# A nanobody against a clostridial L7Ae family protein

The target is a ribosomal protein L7Ae family member from Clostridia, possibly a single domain of the full protein. The nanobody's site is largely helical, taking in the target's N-terminal tail, the helix that follows it and parts of two later helices.

Target sequence: MKPDKVLSLLGLSKKAGKIESGNFCVEKAVKAGKAYLVLIANDASANTKKDIENMCSYYEVPWKFYGDKDSLGTAIGNEYRVCVALTDEGFAKAIEKLL

Starting nanobody: EVQLVESGGGLVKPGGSLRLSCAASGFPIRDFPLAWFRQAPGKEREFVSAILIDGSTLYADSVKGRFTISRDNAKNSLYLQMNSLRAEDTAVYYCAAFLFNVGLGLPAYWGQGTLVTVSS

Predicted complex (target, then binder):
């Protein structure tokens, strides 16, 4: 099985203290101007996807769909996560290059 | 069998330099993100630097401009050049490899650490 480079970087980003996860914490980071990239699980609900997309567009934060709730949560050592925010520009750029 | 073995720690005066090495075995380092972390007594382990698969590098703000991460894929080794050392750099330094597999917590493999002491 090939290693997933995005998930590996999410794990490293979490260990470096550069991840916020879950709807509430991601919203807080985006509104505070601390988010540089948001990843949204492909299996998040339509309402959740729309809310996060609209928020990120308003605050001009890049976002992408990636993985699913299980893989995003597992990558950062948590249970299911509908979304994650990268709070460091370097980690965010590195992940964007792989998307 | 994955192993990471750090070396190069020691006692150094403020303003001095050290070069840490991490010899990896059981996997090719070129295929995975690698990082240095450190842990000072009574403190949490903190991120120092990473080198990514494409060779790009990341640094904690506290070490930018003073530390340089590098790797030698042929020797399967990771390095940290530490210049302009300060007392707050005193810590056990750990090499880490992020050989990701789906599981609870990203499985990071850690070395046993090498002690760096910066003291007059």
């Amino acid at each position: 099985m090939k290693p997933d480079k995005v998930l590996s970087l999410l794990g490293l980003s979490k260990k470096a203290g550069k991840i916020e996860s879950g709807n509430f914490c991601v919203e807080k980071a985006v509104k505070a101007g601390k988010a540089y990239l948001v990843l949204i699980a492909n299996d998040a609900s339509a309402n959740t996807k729309k809310d996060i997309e609209n928020m990120c567009s308003y605050y001009e934060v890049p976002w992408k769909f990636y993985g699913d709730k299980d893989s995003l949560g597992t990558a950062i050592g948590n249970e299911y996560r509908v979304c994650v925010a990268l709070t460091d520009e370097g980690f965010a750029k590195a992940i964007e290059k792989l998307l | 069998e994955v192993q990471l073995v750090e070396s190069g720690g020691g006692l150094v005066k403020p303003g001095g330099s050290l070069r840490l090495s991490c010899a990896a075995s059981g996997f090719p380092i070129r295929d995975f993100p690698l990082a240095w972390f450190r842990q000072a007594p009574g403190k949490e382990r903190e991120f120092v630097s990473a080198i990514l698969i494409d060779g790009s590098t990341l640094y904690a703000d506290s070490v930018k401009g003073r530390f340089t991460i590098s790797r030698d894929n042929a020797k399967n080794s990771l390095y940290l050049q530490m210049n302009s050392l300060r007392a707050e750099d005193t810590a056990v330094y750990y090499c880490a490899a992020f050989l990701f597999n789906v599981g609870l917590g990203l499985p990071a493999y850690w070395g046993q650490g090498t002690l760096v002491t910066v003291s007059s």

Every structure here is a prediction, and every effect comes from comparing modelled interfaces, with nothing measured. Each round makes one mutation in the current lead, the best design so far, which at first is the starting nanobody.

## CDR3 and the target's N-terminal region

What happens with Phe100Tyr, at a CDR3 ring that rests against target Leu7, Ser8 and Ala75? Predicted affinity holds steady, and the current lead stays. Tyr100 keeps those contacts and adds target Thr74, while binder Phe37 reaches target Ala16. The hydroxyl seems to fit without adding much.

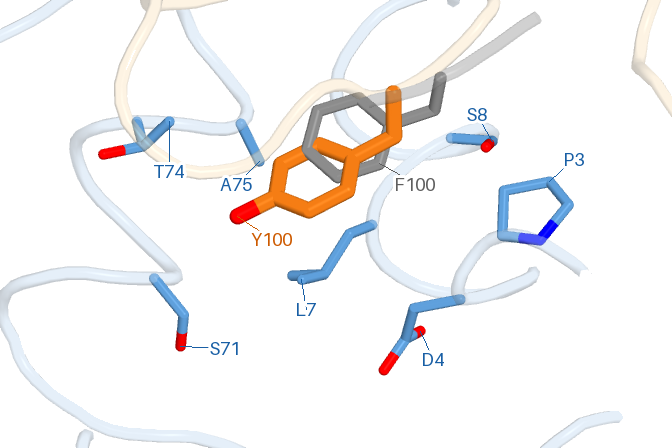
Phe100Tyr near target Leu7, Ser8, Thr74 and Ala75, with the old side chain gray, the new one orange and target residues blue. These views use one predicted model apiece and draw its polar contacts as dashes; some don't hold up in repeat predictions, and the text doesn't count them.

Binder Val102 has no consistent partner on the target, so what does Val102Tyr do? It leaves predicted affinity about level and is not kept. The ring only grazes target Met1, Lys2, Asp4 and Leu7, probably burying too little surface to matter.

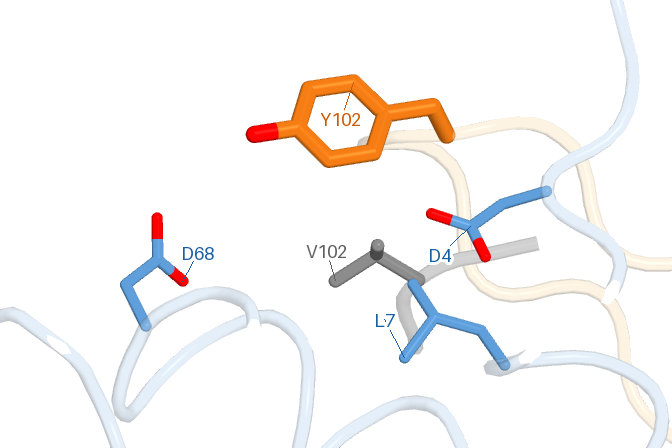
Val102Tyr with target Asp4, Leu7 and Asp68, the old binder laid onto the new pose.

How does Phe100Ser fare, removing the ring from target Leu7, Ser8 and Ala75? There is no clear change in predicted affinity, so Phe100 remains. Serine still meets Leu7 and Ser8, and a backbone hydrogen bond to Ser8 may offset the lost bulk.

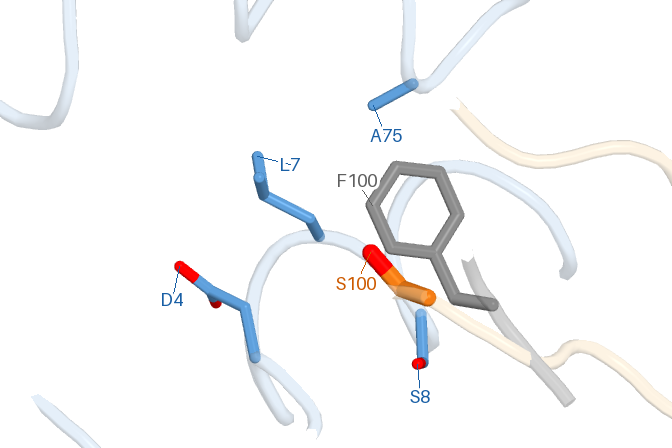
Phe100Ser beside target Asp4, Leu7, Ser8 and Ala75.

What follows from Asn101Val, at a CDR3 residue with no lasting target contact? Predicted affinity rises, and this variant becomes the current lead. Val101 settles against target Pro3, whose nonpolar ring plausibly suits valine better than a polar amide.

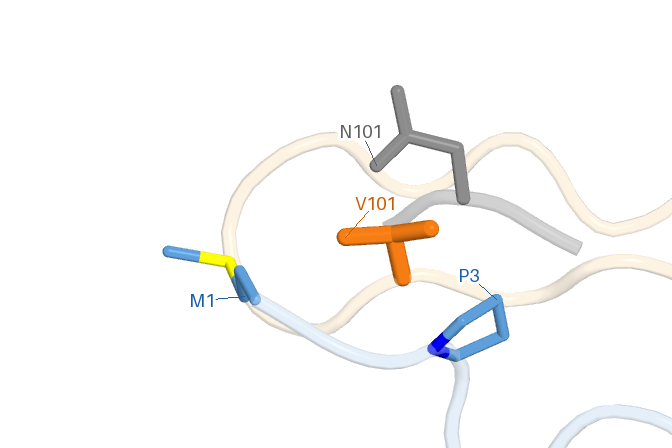
Asn101Val beside target Met1 and Pro3.

## CDR1 and CDR2 on the helical face

Binder Pro33, in CDR1, now lies against target Ser8 and Leu9; what does Pro33Ile change? Predicted affinity hardly moves, and proline stays. Ile33 touches target Ser8 and Leu12 in a shifted pose. Binder Leu106 gains those same partners, but binder Phe32, Phe37 and Ile53 lose target Pro3, Leu12 and Lys5, respectively, and binder Asp61 nears the like-charged target Asp88. Gains and losses appear to cancel.

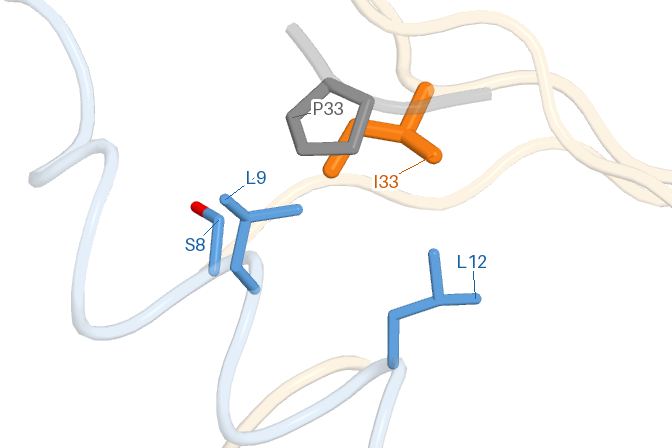
Pro33Ile with target Ser8, Leu9 and Leu12.

What comes of Ala35Lys, where the binder's methyl group just brushes target Leu12? Predicted affinity falls sharply, and the mutation is dropped. The variant cannot be placed reliably on the target, so its contacts are unknown. A long, charged side chain probably fits poorly beside that leucine.

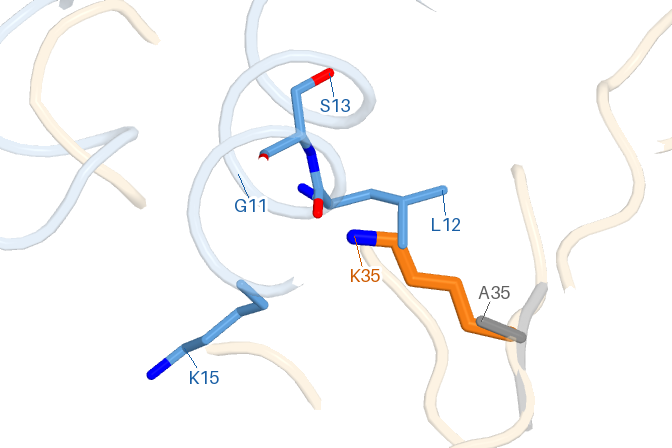
Ala35Lys laid onto the earlier design's pose, near target Gly11, Leu12, Ser13 and Lys15.

In CDR2, Leu52 leans on target Leu9, so how does Leu52Trp compare? It brings a large fall in predicted affinity, and leucine is retained. No dependable pose emerges, though the indole may simply be too large for the space.

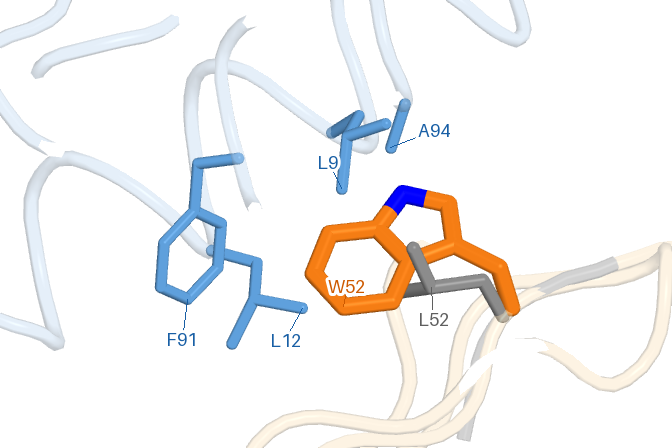
Leu52Trp laid onto the earlier design's pose, near target Leu9, Leu12, Phe91 and Ala94.

Does Phe32Tyr matter, at a CDR1 ring that touches target Pro3? Predicted affinity is essentially unchanged, as is the current lead. Tyrosine makes the same contact, suggesting that either ring serves.

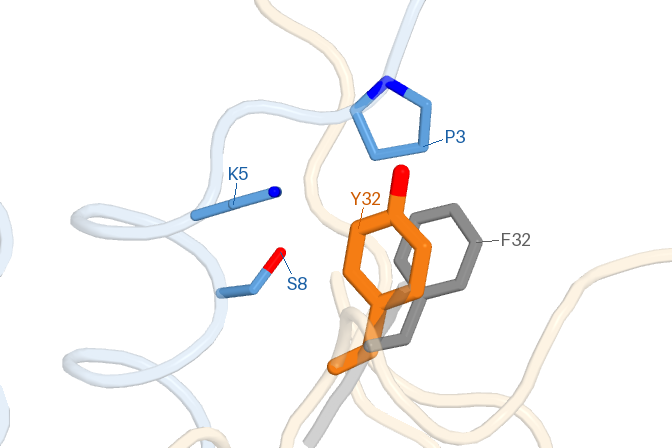
Phe32Tyr beside target Pro3, Lys5 and Ser8.

What about Leu58Tyr, at the CDR2 leucine covering target Gly90 and Phe91? Predicted affinity falls steeply, so Leu58 stays. Tyrosine loses both contacts and only skims target Ala94. Its longer, rigid side chain apparently cannot sit where leucine does.

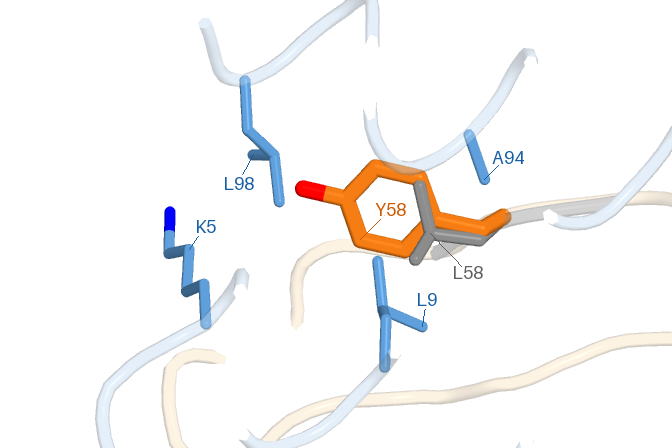
Leu58Tyr with target Lys5, Leu9, Ala94 and Leu98, the old binder laid onto the new pose.

## CDR3 along the target's first helix

Binder Phe98 presses against target Gly11, Leu12 and Lys15 and has a backbone hydrogen bond to Ser8; what does Phe98Met do? The fall in predicted affinity is large, and methionine is set aside. Of those partners, only Leu12 remains. A flexible chain probably cannot cover the helix as a flat ring does, especially where glycine leaves the surface open.

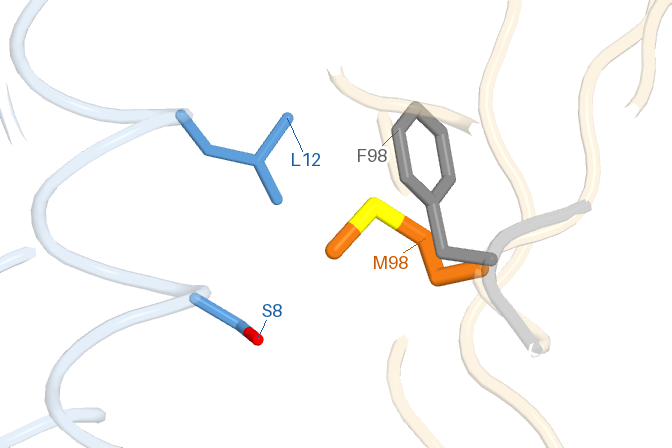
Phe98Met with target Ser8 and Leu12, the old binder laid onto the new pose.

How does Phe98Leu fare on that same patch? Predicted affinity again falls a long way, and Phe98 stays. Leucine touches only target Leu12, and binder Phe100 loses its backbone hydrogen bonds with target Asp4 and Ser8, along with its contact with Thr74. The ring at 98 may therefore help position the neighbouring loop, a job for which being hydrophobic seems insufficient.

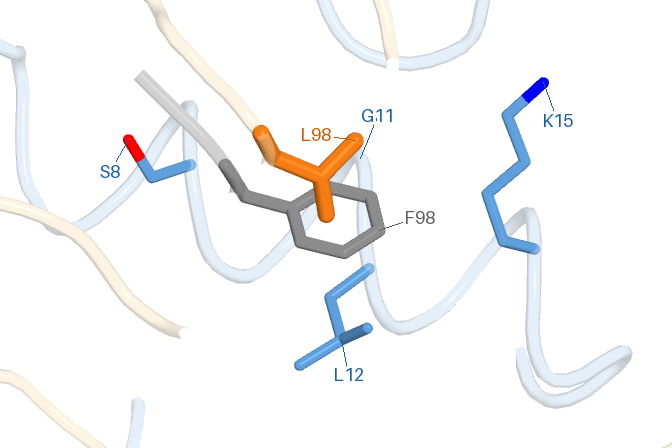
Phe98Leu among target Ser8, Gly11, Leu12 and Lys15.

Binder Phe100 now contacts target Leu7, Ser8, Thr74 and Ala75, with backbone hydrogen bonds to Asp4 and Ser8, so what is the effect of Phe100Arg? Predicted affinity falls, and the current lead stands. The pose moves, arginine makes only glancing contact with Leu7 and Ser8, and binder Val101 leaves target Pro3. A long, charged group seems ill suited to the ring's niche.

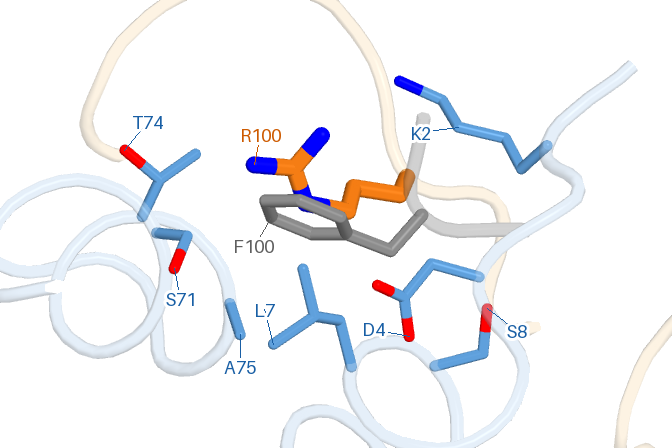
Phe100Arg near target Asp4, Leu7, Ser8, Thr74 and Ala75.

What does Pro107Ile do, at a CDR3 proline without a regular target partner? Predicted affinity rises, and Ile107 joins Val101 in the current lead. Isoleucine has no steady contact either. Elsewhere, binder Val102 gains a backbone-to-backbone hydrogen bond with target Lys2, while binder Phe98 loses target Gly11 and binder Val101 loses target Pro3. These contacts do not clearly explain the gain, but removing proline's constraint may let the loop settle differently.

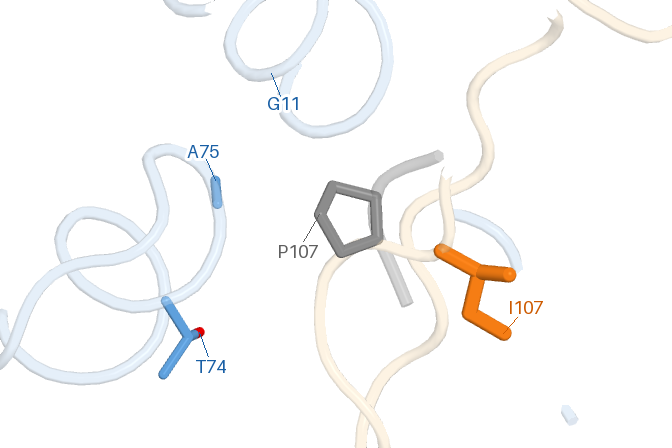
Pro107Ile with target Gly11, Thr74 and Ala75.

With binder Phe100 now touching target Ser71 as well as its earlier partners, what comes of Phe100Leu? Predicted affinity falls heavily, and the ring is retained. Leucine keeps only target Leu7, and the hydrogen bond between binder Val102 and target Lys2 disappears. This arrangement of CDR3 seems to depend on the ring more than the starting one, which accepts serine.

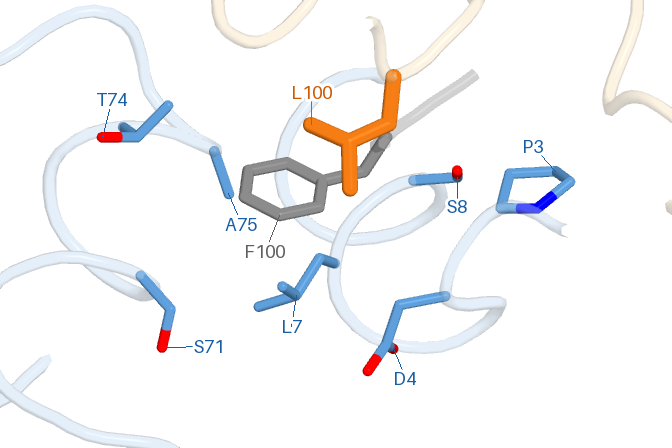
Phe100Leu among target Asp4, Leu7, Ser8, Ser71, Thr74 and Ala75.

## CDR2 around target Phe91

What happens when Leu58Gly removes the side chain lying on target Gly90 and Phe91? Predicted affinity falls, and the mutation is not carried forward. Glycine scarcely reaches Phe91. Binder Leu52 picks up that contact and binder Asp54 rests against target Ala94 and Lys97, but these apparently cannot replace leucine's fit.

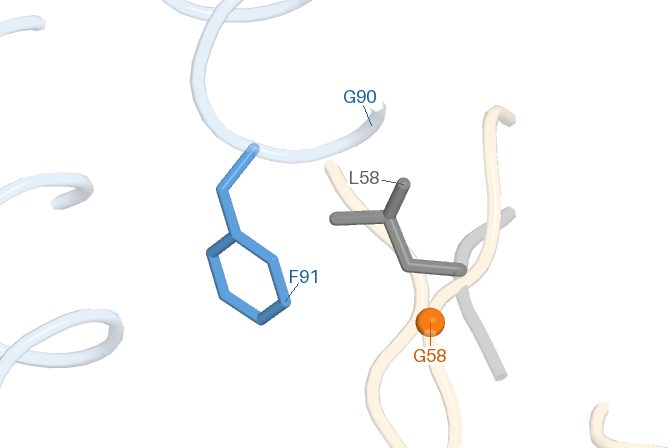
Leu58Gly beside target Gly90 and Phe91.

Binder Ala50 sits just within reach of target Leu12; how does Ala50Met compare? A fall in predicted affinity leaves alanine in place. Methionine does engage target Leu12 and Phe91, but binder Pro33, Phe37 and Ile53 lose target Ser8, Leu12 and Lys5, respectively. The added bulk may prop the surfaces apart.

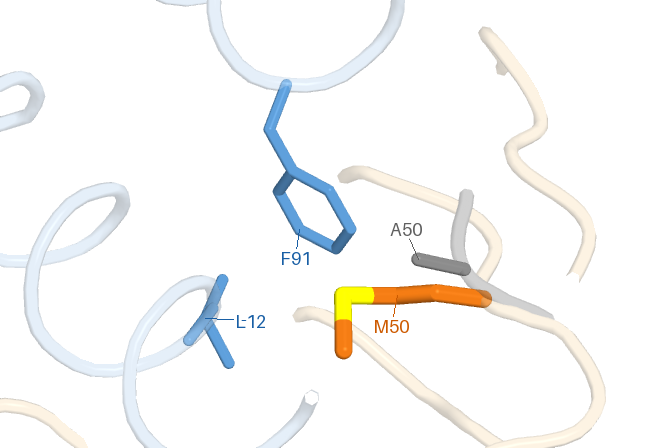
Ala50Met beside target Leu12 and Phe91.

## The loops around target Ser8

What does Phe100Gln do where the ring contacts target Leu7, Ser8, Ser71, Thr74 and Ala75? Predicted affinity falls far below that of the current lead, which stays. Glutamine keeps only Leu7 and Ser8 and loses the position's backbone hydrogen bonds. Binder Val101 also leaves target Met1, and binder Val102 loses its bond to target Lys2, again suggesting that the ring steadies this loop.

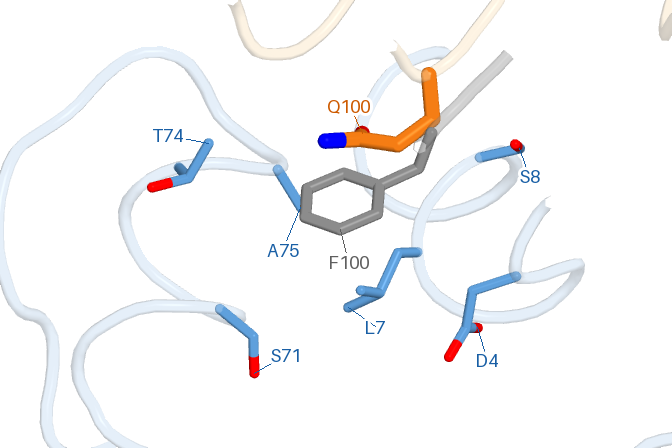
Phe100Gln among target Asp4, Leu7, Ser8, Ser71, Thr74 and Ala75.

Binder Pro33 now touches only target Ser8, so how does Pro33Ile fare in this setting? Predicted affinity rises greatly, and Ile33 enters the current lead. It contacts target Ser8 and Leu9, while binder Phe47 gains target Leu12 and binder Val102 nestles against target Lys2. The branched side chain plausibly extends the hydrophobic contact along the helix. Only Pro107Ile separates this background from the one where Pro33Ile is neutral, so the benefit appears to depend on it.

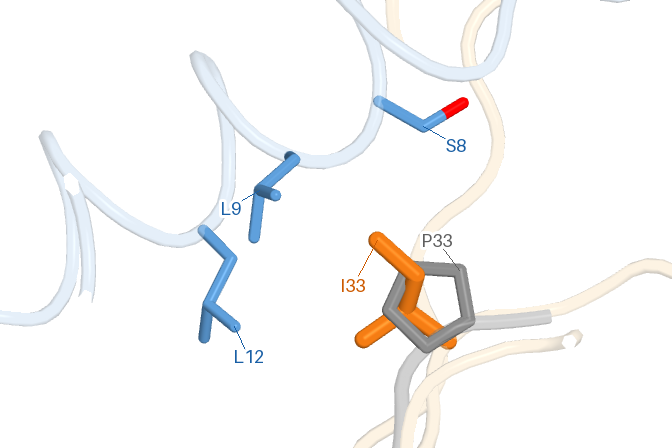
Pro33Ile beside target Ser8, Leu9 and Leu12.

What is the result of Phe100Glu, at the ring that spans target Leu7, Ser8, Ser71, Thr74 and Ala75? Predicted affinity falls sharply, and Phe100 stays. Glutamate retains just Leu7 and Ser8, without the backbone hydrogen bonds. Burying a carboxylate is probably costly, and nearby target Asp4 may repel it.

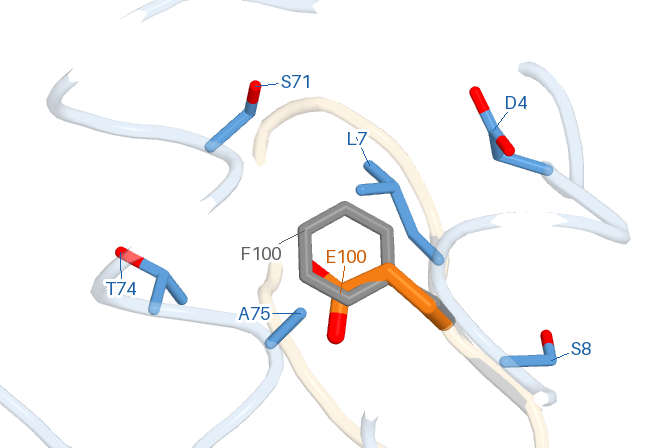
Phe100Glu among target Asp4, Leu7, Ser8, Ser71, Thr74 and Ala75.

## The whole interface

The best design overall carries Pro33Ile, Asn101Val and Pro107Ile. Its predicted affinity is far above that of the start, and its interface is modelled with confidence.

Final nanobody: EVQLVESGGGLVKPGGSLRLSCAASGFPIRDFILAWFRQAPGKEREFVSAILIDGSTLYADSVKGRFTISRDNAKNSLYLQMNSLRAEDTAVYYCAAFLFVVGLGLIAYWGQGTLVTVSS

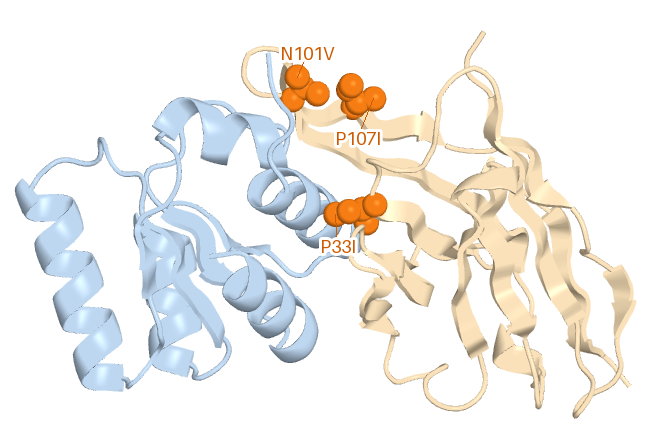
The final complex, with the target pale blue, the binder pale orange and the side chains that differ from the start as orange spheres.

The predictions favor a closely fitted, mostly hydrophobic surface along the target's first helix. In CDR3, that means phenylalanine at 98, over target Leu12 and Lys15, and at 100, bridging from target Leu7 and Ser8 to Ser71, Thr74 and Ala75. Tyrosine and serine are tolerated at 100 in the starting design, but are untested in later ones. Valine is preferred to asparagine at binder position 101, and isoleucine to proline at 107 and, once that is present, at 33.

In CDR2, the predictions favor leucine at 52, against target Leu9, and at 58, against target Gly90 and Phe91. Binder Phe37 and Phe47 cover target Leu12 and Ala16, and binder Asp54 forms a salt bridge with target Lys97, though no round tests these three positions.

The binder is predicted to do better with alanine than with lysine at 35 or methionine at 50. The predictions also argue against large aromatics at 52 and 58, glycine at 58, aliphatic replacements at 98, and leucine, glutamine or a charged side chain at 100.